Replacements in an antibody Fv directed at lachrymatory factor synthase

The site on this Aristolochia protein poses a mixed chemical problem. Exposed backbone and small polar side chains, which need well-placed hydrogen-bond partners, lie beside leucines, aromatic rings and charges of both signs. All structures and effects on binding described here come from computational prediction, not from experiment.

Target sequence, possibly a single domain: MEEGAQSRAVKWEGKAINHLRAASADKVWSLLEDFVSAQKWILNVETCYLVEGERNRVGCVRYCAGSLDPSVTAWAKEKLTAIDPGQRTLTYAIVDNNAGFGDYAATLKVLSDVEEGCAIEWSFVCDPVGAFSEDHFKSYFDLLAKTMAQRMEAELQATD

Starting Fv: VH: EVQLQESGPSLVKPSQTLSLTCSVTGDSSTIVSLNWIRKFPGNKLEYMGYINDDGNTYYNPSLKSRISITRDTSKNQYYLQLNSVTTEDTATYYCARLFRLFGTSYWGQGTTLTVSS VL: DVLMTQTPLSLPVSLGDQASISCRSSQSLNTSSGESYLEWYLQKPGQSPKLLIYKAYIRASGVPDRFSGSGSGTDFTLKISRVEAEDLGVYYCFQNKKLPLTFGAGTKLELK

Co-folded model of the target and the binder:
């Protein structure tokens, strides 16, 4: 039973689903598929720009950053690993960062099989992130997902 | 789970140097600053300064050259020194990690220091 | 230094009341991205300060939804929709934009 005494590597994973009752799936997807505009939608991204590859093509890398405190910028470089406009799905992964993320990958989907409007599903898997407990990280991820859906819905309503 | 704990003397005489230690456990992140904040009698809070992961410091100009913040990375401990104290330095002293981007903050329980002759 | 002016300094309430606390900064707390680095803390007797609200309107993890924050630029408000006994204590606004970081003078929320 030697294998039973070795612990498996701990992974964190989560999924958030947020409804946008006043927005169509196609319009929401048009915002989401612009991978390099993350600062518009994602609460902890204050700066975002392209650092590698062709904008919004698989293999492109976005630099995402925010001011963690007055002396320190937290940043991550995130690669678009897959995009399927027909299924309104994309995946991405962190390839470099200073914030303690390891093996972080995420999927975003726009769901149209809901009673009204659409929904955004955001899921992730990663190694434990040392700045958080698992419960705090999941709560924080839920906040990011909810805020993104709210901002996208408000943007689409403001453009009439 | 990040925990911070202040320790040091509870009484110091005027003109002497206050020395406090902040011990940090449960924190694997080193990219953020460790801050010192104090609360005076009457509930006024004052930001004192920080030391960051590169060893760079910031000191509130109100404390002029009296303040020094240092660290020992092997012990995960941070130190506050305040020189030439007066009775106006009587306060509860806190160390804190303030993550404005993530909306989390961790404070020690505080240690009360009285300056009297 | 950014001056943080908090009103009122004392706020007597009955349990179940709505409560509102105002904070005004001497300089804009907005970043170039439009966010405001304004935070609200509660310090209960015998405890360290606990974060309630950051970026002016976002509740910290575990904070009940009866707490809400609003405002931008230089004018900010914390509201409690139904005060409960565990809400009593001293509330501080705090700017986390410009060094030295600064606090309001505090608002003591207490029973009538």

Binder residues are marked HC (heavy chain) or LC (light chain), and unmarked residues belong to the target. Numbering is sequential along each chain. Each mutant is compared with the parent sequence, the best design up to that point.

1. LC Y54V and LC S61D alter the edge of the interface. The framework tyrosine grazes target L43, Y140 and L143, and the CDR-L2 serine grazes H136 and S139. In this mutant, the predicted interaction is weakened. LC D61 hydrogen-bonds to S133 and packs against H136, but LC V54 has no steady contact and HC R100 loses a hydrogen bond to S67. The smaller valine may leave the nonpolar patch less well covered.

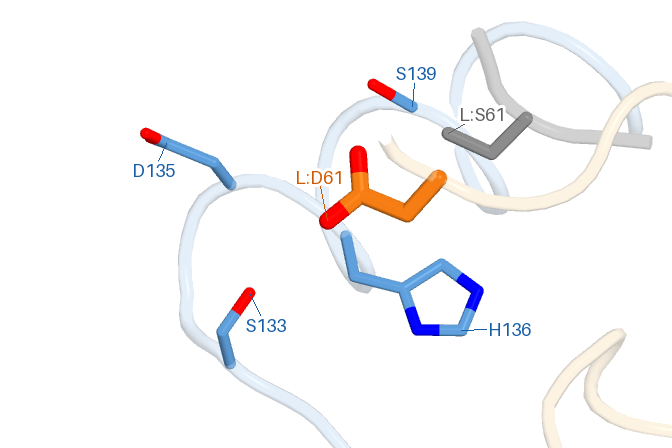
LC S61D near target S133, D135, H136 and S139, with the old side chain gray, the new one orange and target residues blue. These views use one predicted model apiece and draw its polar contacts as dashes; some don't hold up in repeat predictions, and the text doesn't count them.

2. HC F102E and HC Y106L remove aromatic rings from CDR-H3. The phenylalanine rests on target L68, F132 and Y140, while the tyrosine only brushes A131 and H136. The pair is predicted to make the Fv bind about as well as before. HC E102 still packs against L68 and F132, presumably through its methylenes, and HC L106 has no steady contact. Neither ring appears essential.

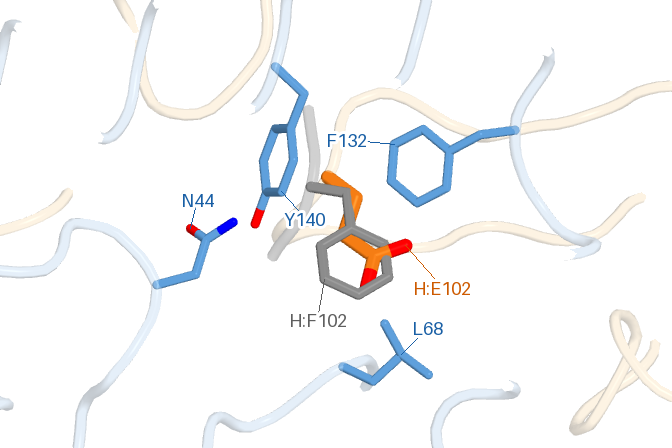
HC F102E with target N44, L68, F132 and Y140.

3. HC L101P is paired with LC S33T. The CDR-H3 leucine lies against target N44, E46 and G66 to L68, and the CDR-L1 serine is marginally in contact with E46. With these replacements, predicted affinity falls sharply, and no reliable binding pose emerges. Proline is the likelier cause, since it restricts the backbone and removes an amide hydrogen at the center of the interface.

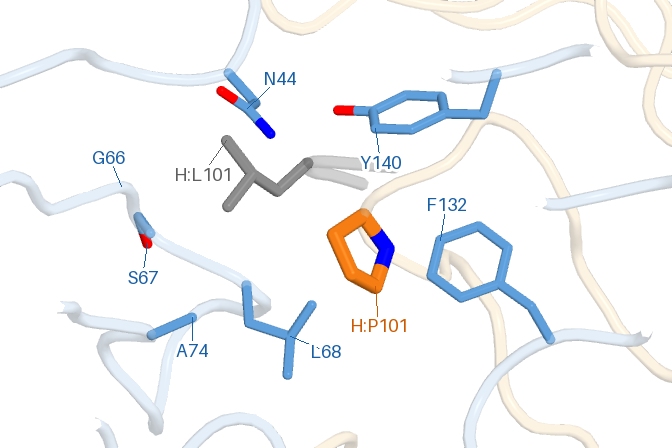
HC L101P, superimposed on the parent's pose, with target N44, G66 to L68, A74, F132 and Y140.

4. HC S29H and HC F102K replace a CDR-H1 serine that grazes target A131 and the ring that contacts L68, F132 and Y140. The combination is predicted to be strongly affinity-reducing, and the Fv cannot be placed with confidence. Because glutamate is tolerated at HC 102 in mutant 2, charge alone is no explanation. Lysine's positive charge or length may be unsuitable, or the histidine may be responsible.

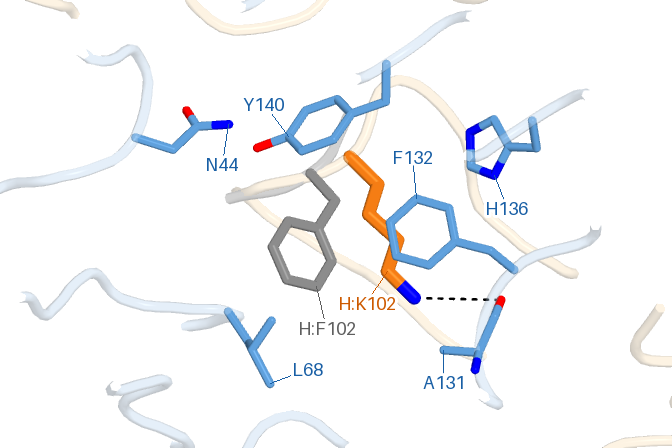
HC F102K with target N44, L68, A131, F132, H136 and Y140.

5. HC S33M accompanies HC Y106I. The CDR-H1 serine hydrogen-bonds to target D69 and S71, whereas the tyrosine lightly touches A131 and H136. The modelled interaction is greatly weakened, with no dependable pose. Given that leucine is tolerated at HC 106, suspicion falls on methionine, which is bulkier than serine and offers no hydroxyl to this polar loop.

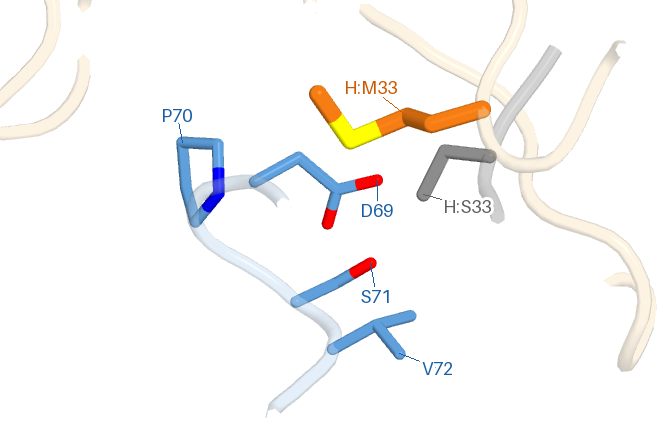
HC S33M with target D69, P70, S71 and V72.

6. HC S29D is combined with HC R100N. The serine skims target A131, while the CDR-H3 arginine hydrogen-bonds to S67, pairs its backbone with that of L68 and lies along D69 and P70. These changes are predicted to make the Fv bind far worse, and its pose is unresolved. Asparagine probably lacks the reach to span this loop, although the added aspartate may contribute.

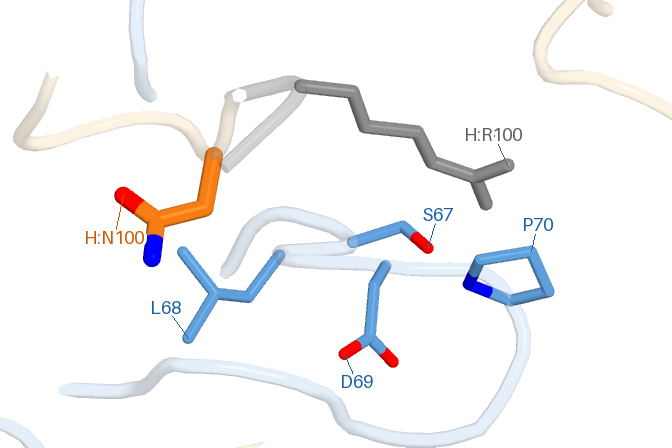
HC R100N, superimposed on the parent's pose, with target S67, L68, D69 and P70.

7. LC Y54S and LC Y57R replace the tyrosine bordering target L43, Y140 and L143 and a CDR-L2 tyrosine hydrogen-bonded to R151. With both introduced, computed affinity falls. Neither new residue makes steady contact. An arginine near R151 may be repelled, and, as in mutant 1, a small residue at LC 54 may leave nonpolar surface uncovered.

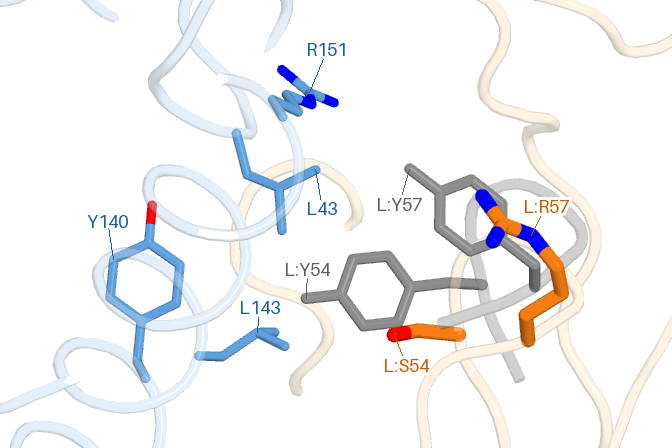
LC Y57R and LC Y54S with target L43, Y140, L143 and R151.

8. LC E35G and LC K55R alter charged contacts. The CDR-L1 glutamate forms a salt bridge with target R151, and the CDR-L2 lysine bridges to E46 and hydrogen-bonds to the L43 backbone. The pair is predicted to be affinity-enhancing and enters the parent sequence. Both salt bridges disappear, but LC R55 packs against L43 and hydrogen-bonds to N44, and HC F102 gains contact with A131. Exposed ion pairs often contribute little, and the broad guanidinium group may fit this loop better.

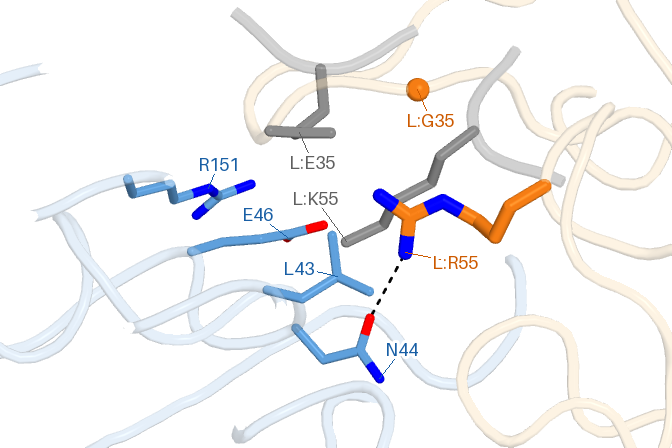
LC K55R and LC E35G with target L43, N44, E46 and R151.

9. HC D27R and LC Y37R replace a CDR-H1 aspartate resting on target G130 and a CDR-L1 tyrosine hydrogen-bonded to E46. In this mutant, the predicted interaction is much weaker. HC R27 still touches G130, and LC R37 gains a salt bridge to E46 and a hydrogen bond to the S67 backbone. However, the pose shifts and HC S33 releases D69, which probably outweighs the gains.

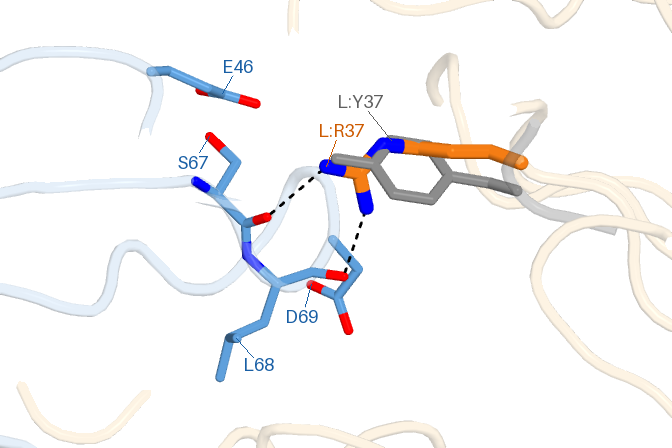
LC Y37R with target E46, S67, L68 and D69.

10. HC R100I and HC L101M change the adjacent CDR-H3 residues that together cover target N44 and G66 to P70. The Fv is predicted to bind far worse. HC I100 only grazes L68, while HC M101 packs against L68 and A74 and makes backbone hydrogen bonds to N44 and Y140. The pose moves, and HC I31 leaves L68, V72 and N98. Loss of the arginine's hydrogen bonds plausibly lets the loop slip.

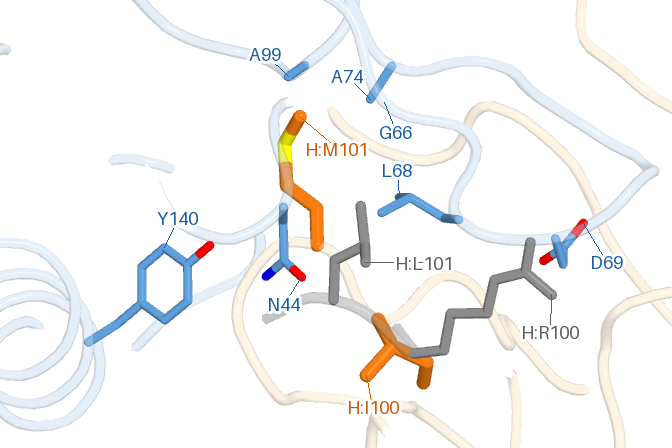
HC L101M and HC R100I with target N44, G66, L68, D69, A74, A99 and Y140.

11. HC F99I and HC R100S replace a CDR-H3 ring on target L68 and A131 and the arginine spanning S67 to P70. Predicted affinity drops. HC I99 keeps contact with L68, but HC S100 scarcely reaches it, and HC S33 again loses D69. Asparagine, isoleucine and serine at HC 100 all accompany losses, suggesting that arginine holds this target loop in register.

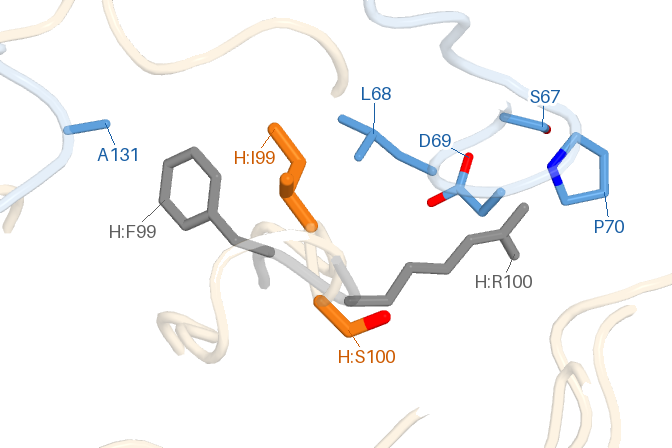
HC R100S and HC F99I with target S67 to P70 and A131.

12. HC V32A is paired with HC F99I. The CDR-H1 valine packs against target L68 and D69, and the phenylalanine against L68 and A131. The combination is predicted to be affinity-enhancing and is carried forward. HC A32 makes only slight contact, and HC I99 retains L68. HC N52 now hydrogen-bonds to S71, and HC L101 pairs its backbone with L68, though its bond to N44 is lost. Smaller side chains may let the target loop seat better. The result also points to HC R100S as the liability in mutant 11.

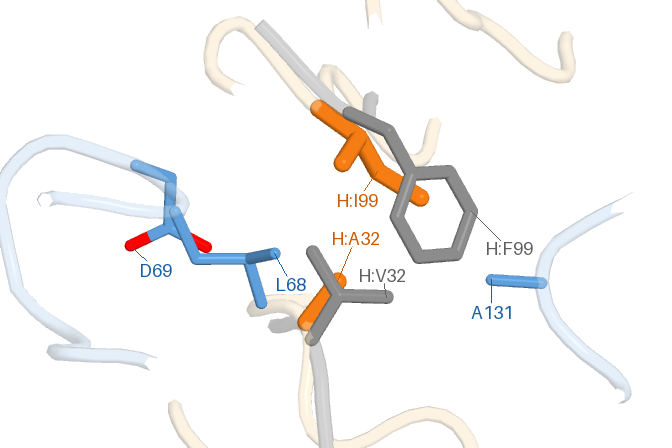
HC F99I and HC V32A with target L68, D69 and A131.

13. LC Y37S and LC S61P replace the tyrosine bonded to target E46 and a serine now resting on H136. The modelled interaction is greatly weakened. LC P61 preserves the H136 contact, but LC S37 has no steady partner, and HC S33 and HC N52 lose hydrogen bonds to D69 and S71. Together with mutant 9, this suggests that the tyrosine helps orient the Fv, although proline could also distort CDR-L2.

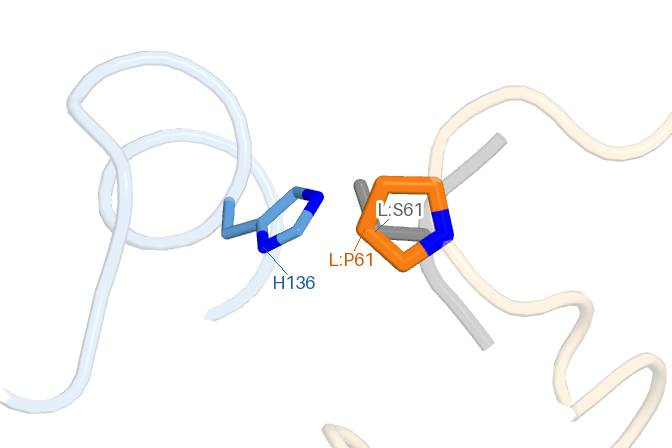
LC S61P with target H136.

14. HC L101M is combined with LC G35E, a reversion. The leucine covers target N44 and G66 to L68, and the glycine has no steady contact. The pair is predicted to leave binding about the same, so the parent sequence stands. HC M101 extends to A74, and LC E35 packs against L43 and restores the salt bridge to R151. These added contacts either matter little or are offset by other costs.

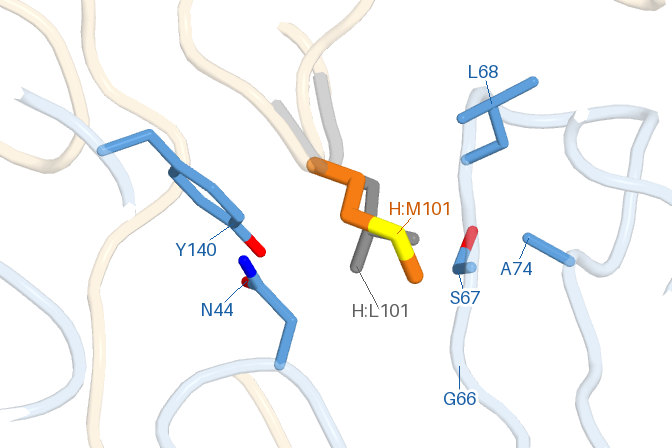
HC L101M with target N44, G66 to L68, A74 and Y140.

15. HC G103Y and LC R55Q replace a CDR-H3 glycine that grazes target H136 and the arginine lying on L43. Computed affinity falls steeply. HC Y103 packs against L43, Y140 and L143, but LC Q55 makes no steady contact, and hydrogen bonds to E46, S67 and S71 are lost elsewhere. The new ring may wedge the partners apart, or glutamine may be a poor substitute for arginine.

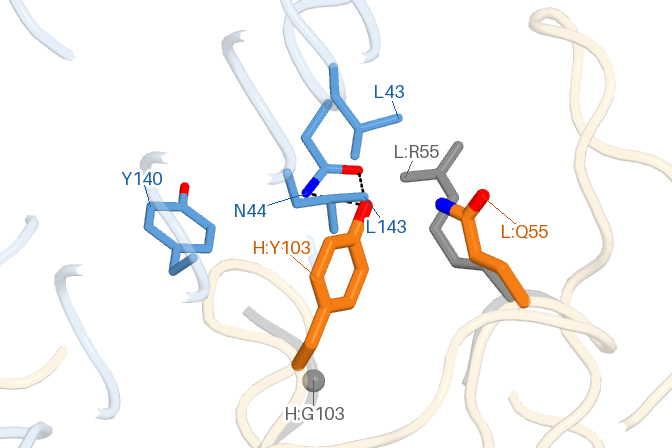
HC G103Y and LC R55Q with target L43, N44, Y140 and L143.

16. HC Y50I accompanies HC L101M. The CDR-H2 tyrosine packs against target S71, and the leucine against N44 and G66 to L68. The pair is predicted to be affinity-enhancing and joins the parent sequence. HC I50 only brushes D69 and S71, while HC N52 gains a hydrogen bond to the S71 backbone and HC S33 loses its bond to that residue. HC M101 reaches A74 and bonds through its backbone to N44. Since methionine brings no net gain in mutant 14, the room freed at HC 50 may matter, but neither replacement is tested alone.

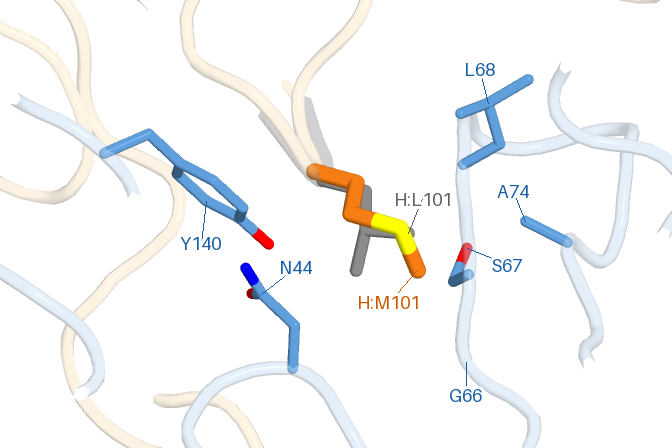
HC L101M beside target N44, G66 to L68, A74 and Y140.

17. HC I31Y and HC M101R replace a CDR-H1 isoleucine on target L68, V72 and N98 and the methionine on N44, G66 to L68 and A74. In this mutant, the predicted interaction is weakened. HC Y31 contacts N98, A99 and G100 but leaves L68 and V72. HC R101 keeps most of methionine's contacts and hydrogen-bonds to the G66 and A74 backbones. Lost nonpolar packing or the cost of burying a charge could explain the decline.

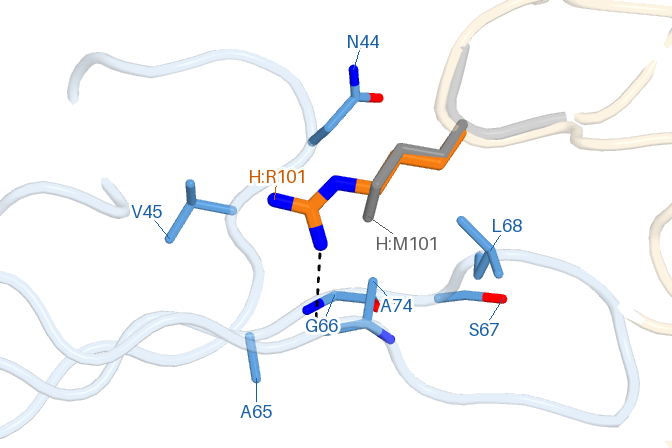
HC M101R with target N44, V45, A65 to L68 and A74.

The best design overall is mutant 16, carrying HC V32A, HC Y50I, HC F99I, HC L101M, LC E35G and LC K55R. Its interface is modelled with confidence, and it is predicted to bind far better than the starting Fv.

Final Fv: VH: EVQLQESGPSLVKPSQTLSLTCSVTGDSSTIASLNWIRKFPGNKLEYMGIINDDGNTYYNPSLKSRISITRDTSKNQYYLQLNSVTTEDTATYYCARLIRMFGTSYWGQGTTLTVSS VL: DVLMTQTPLSLPVSLGDQASISCRSSQSLNTSSGGSYLEWYLQKPGQSPKLLIYRAYIRASGVPDRFSGSGSGTDFTLKISRVEAEDLGVYYCFQNKKLPLTFGAGTKLELK

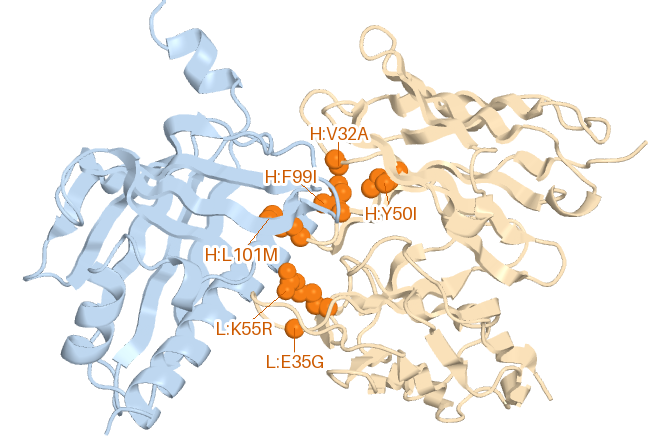
The final complex, with the target pale blue, the binder pale orange and side chains that differ from the start as orange spheres.

The predictions favor a binder organized around the target segment from G66 to S71. They favor arginine at HC 100 along S67 to P70, and methionine or leucine at HC 101, with the backbone of both positions free to pair with L68. Small polar residues, HC S33 and HC N52, suit D69 and S71. Nonpolar HC I31, HC I99 and HC F102 surround L68, although the ring at HC 102 is not indispensable. Modest side chains at HC 32 and HC 50 appear to suit the approach to this loop, and LC R55 suits L43 and N44.

Because replacements are made in pairs, the cautions are inferences. The predictions argue against shortening HC R100, placing proline at HC 101, adding bulk at HC 33 or HC 103, and removing the tyrosines at LC 37 and LC 54. Salt bridges to E46 and R151 appear dispensable, and new contacts bring no predicted benefit when the hydrogen bonds to D69 and S71 are given up for them.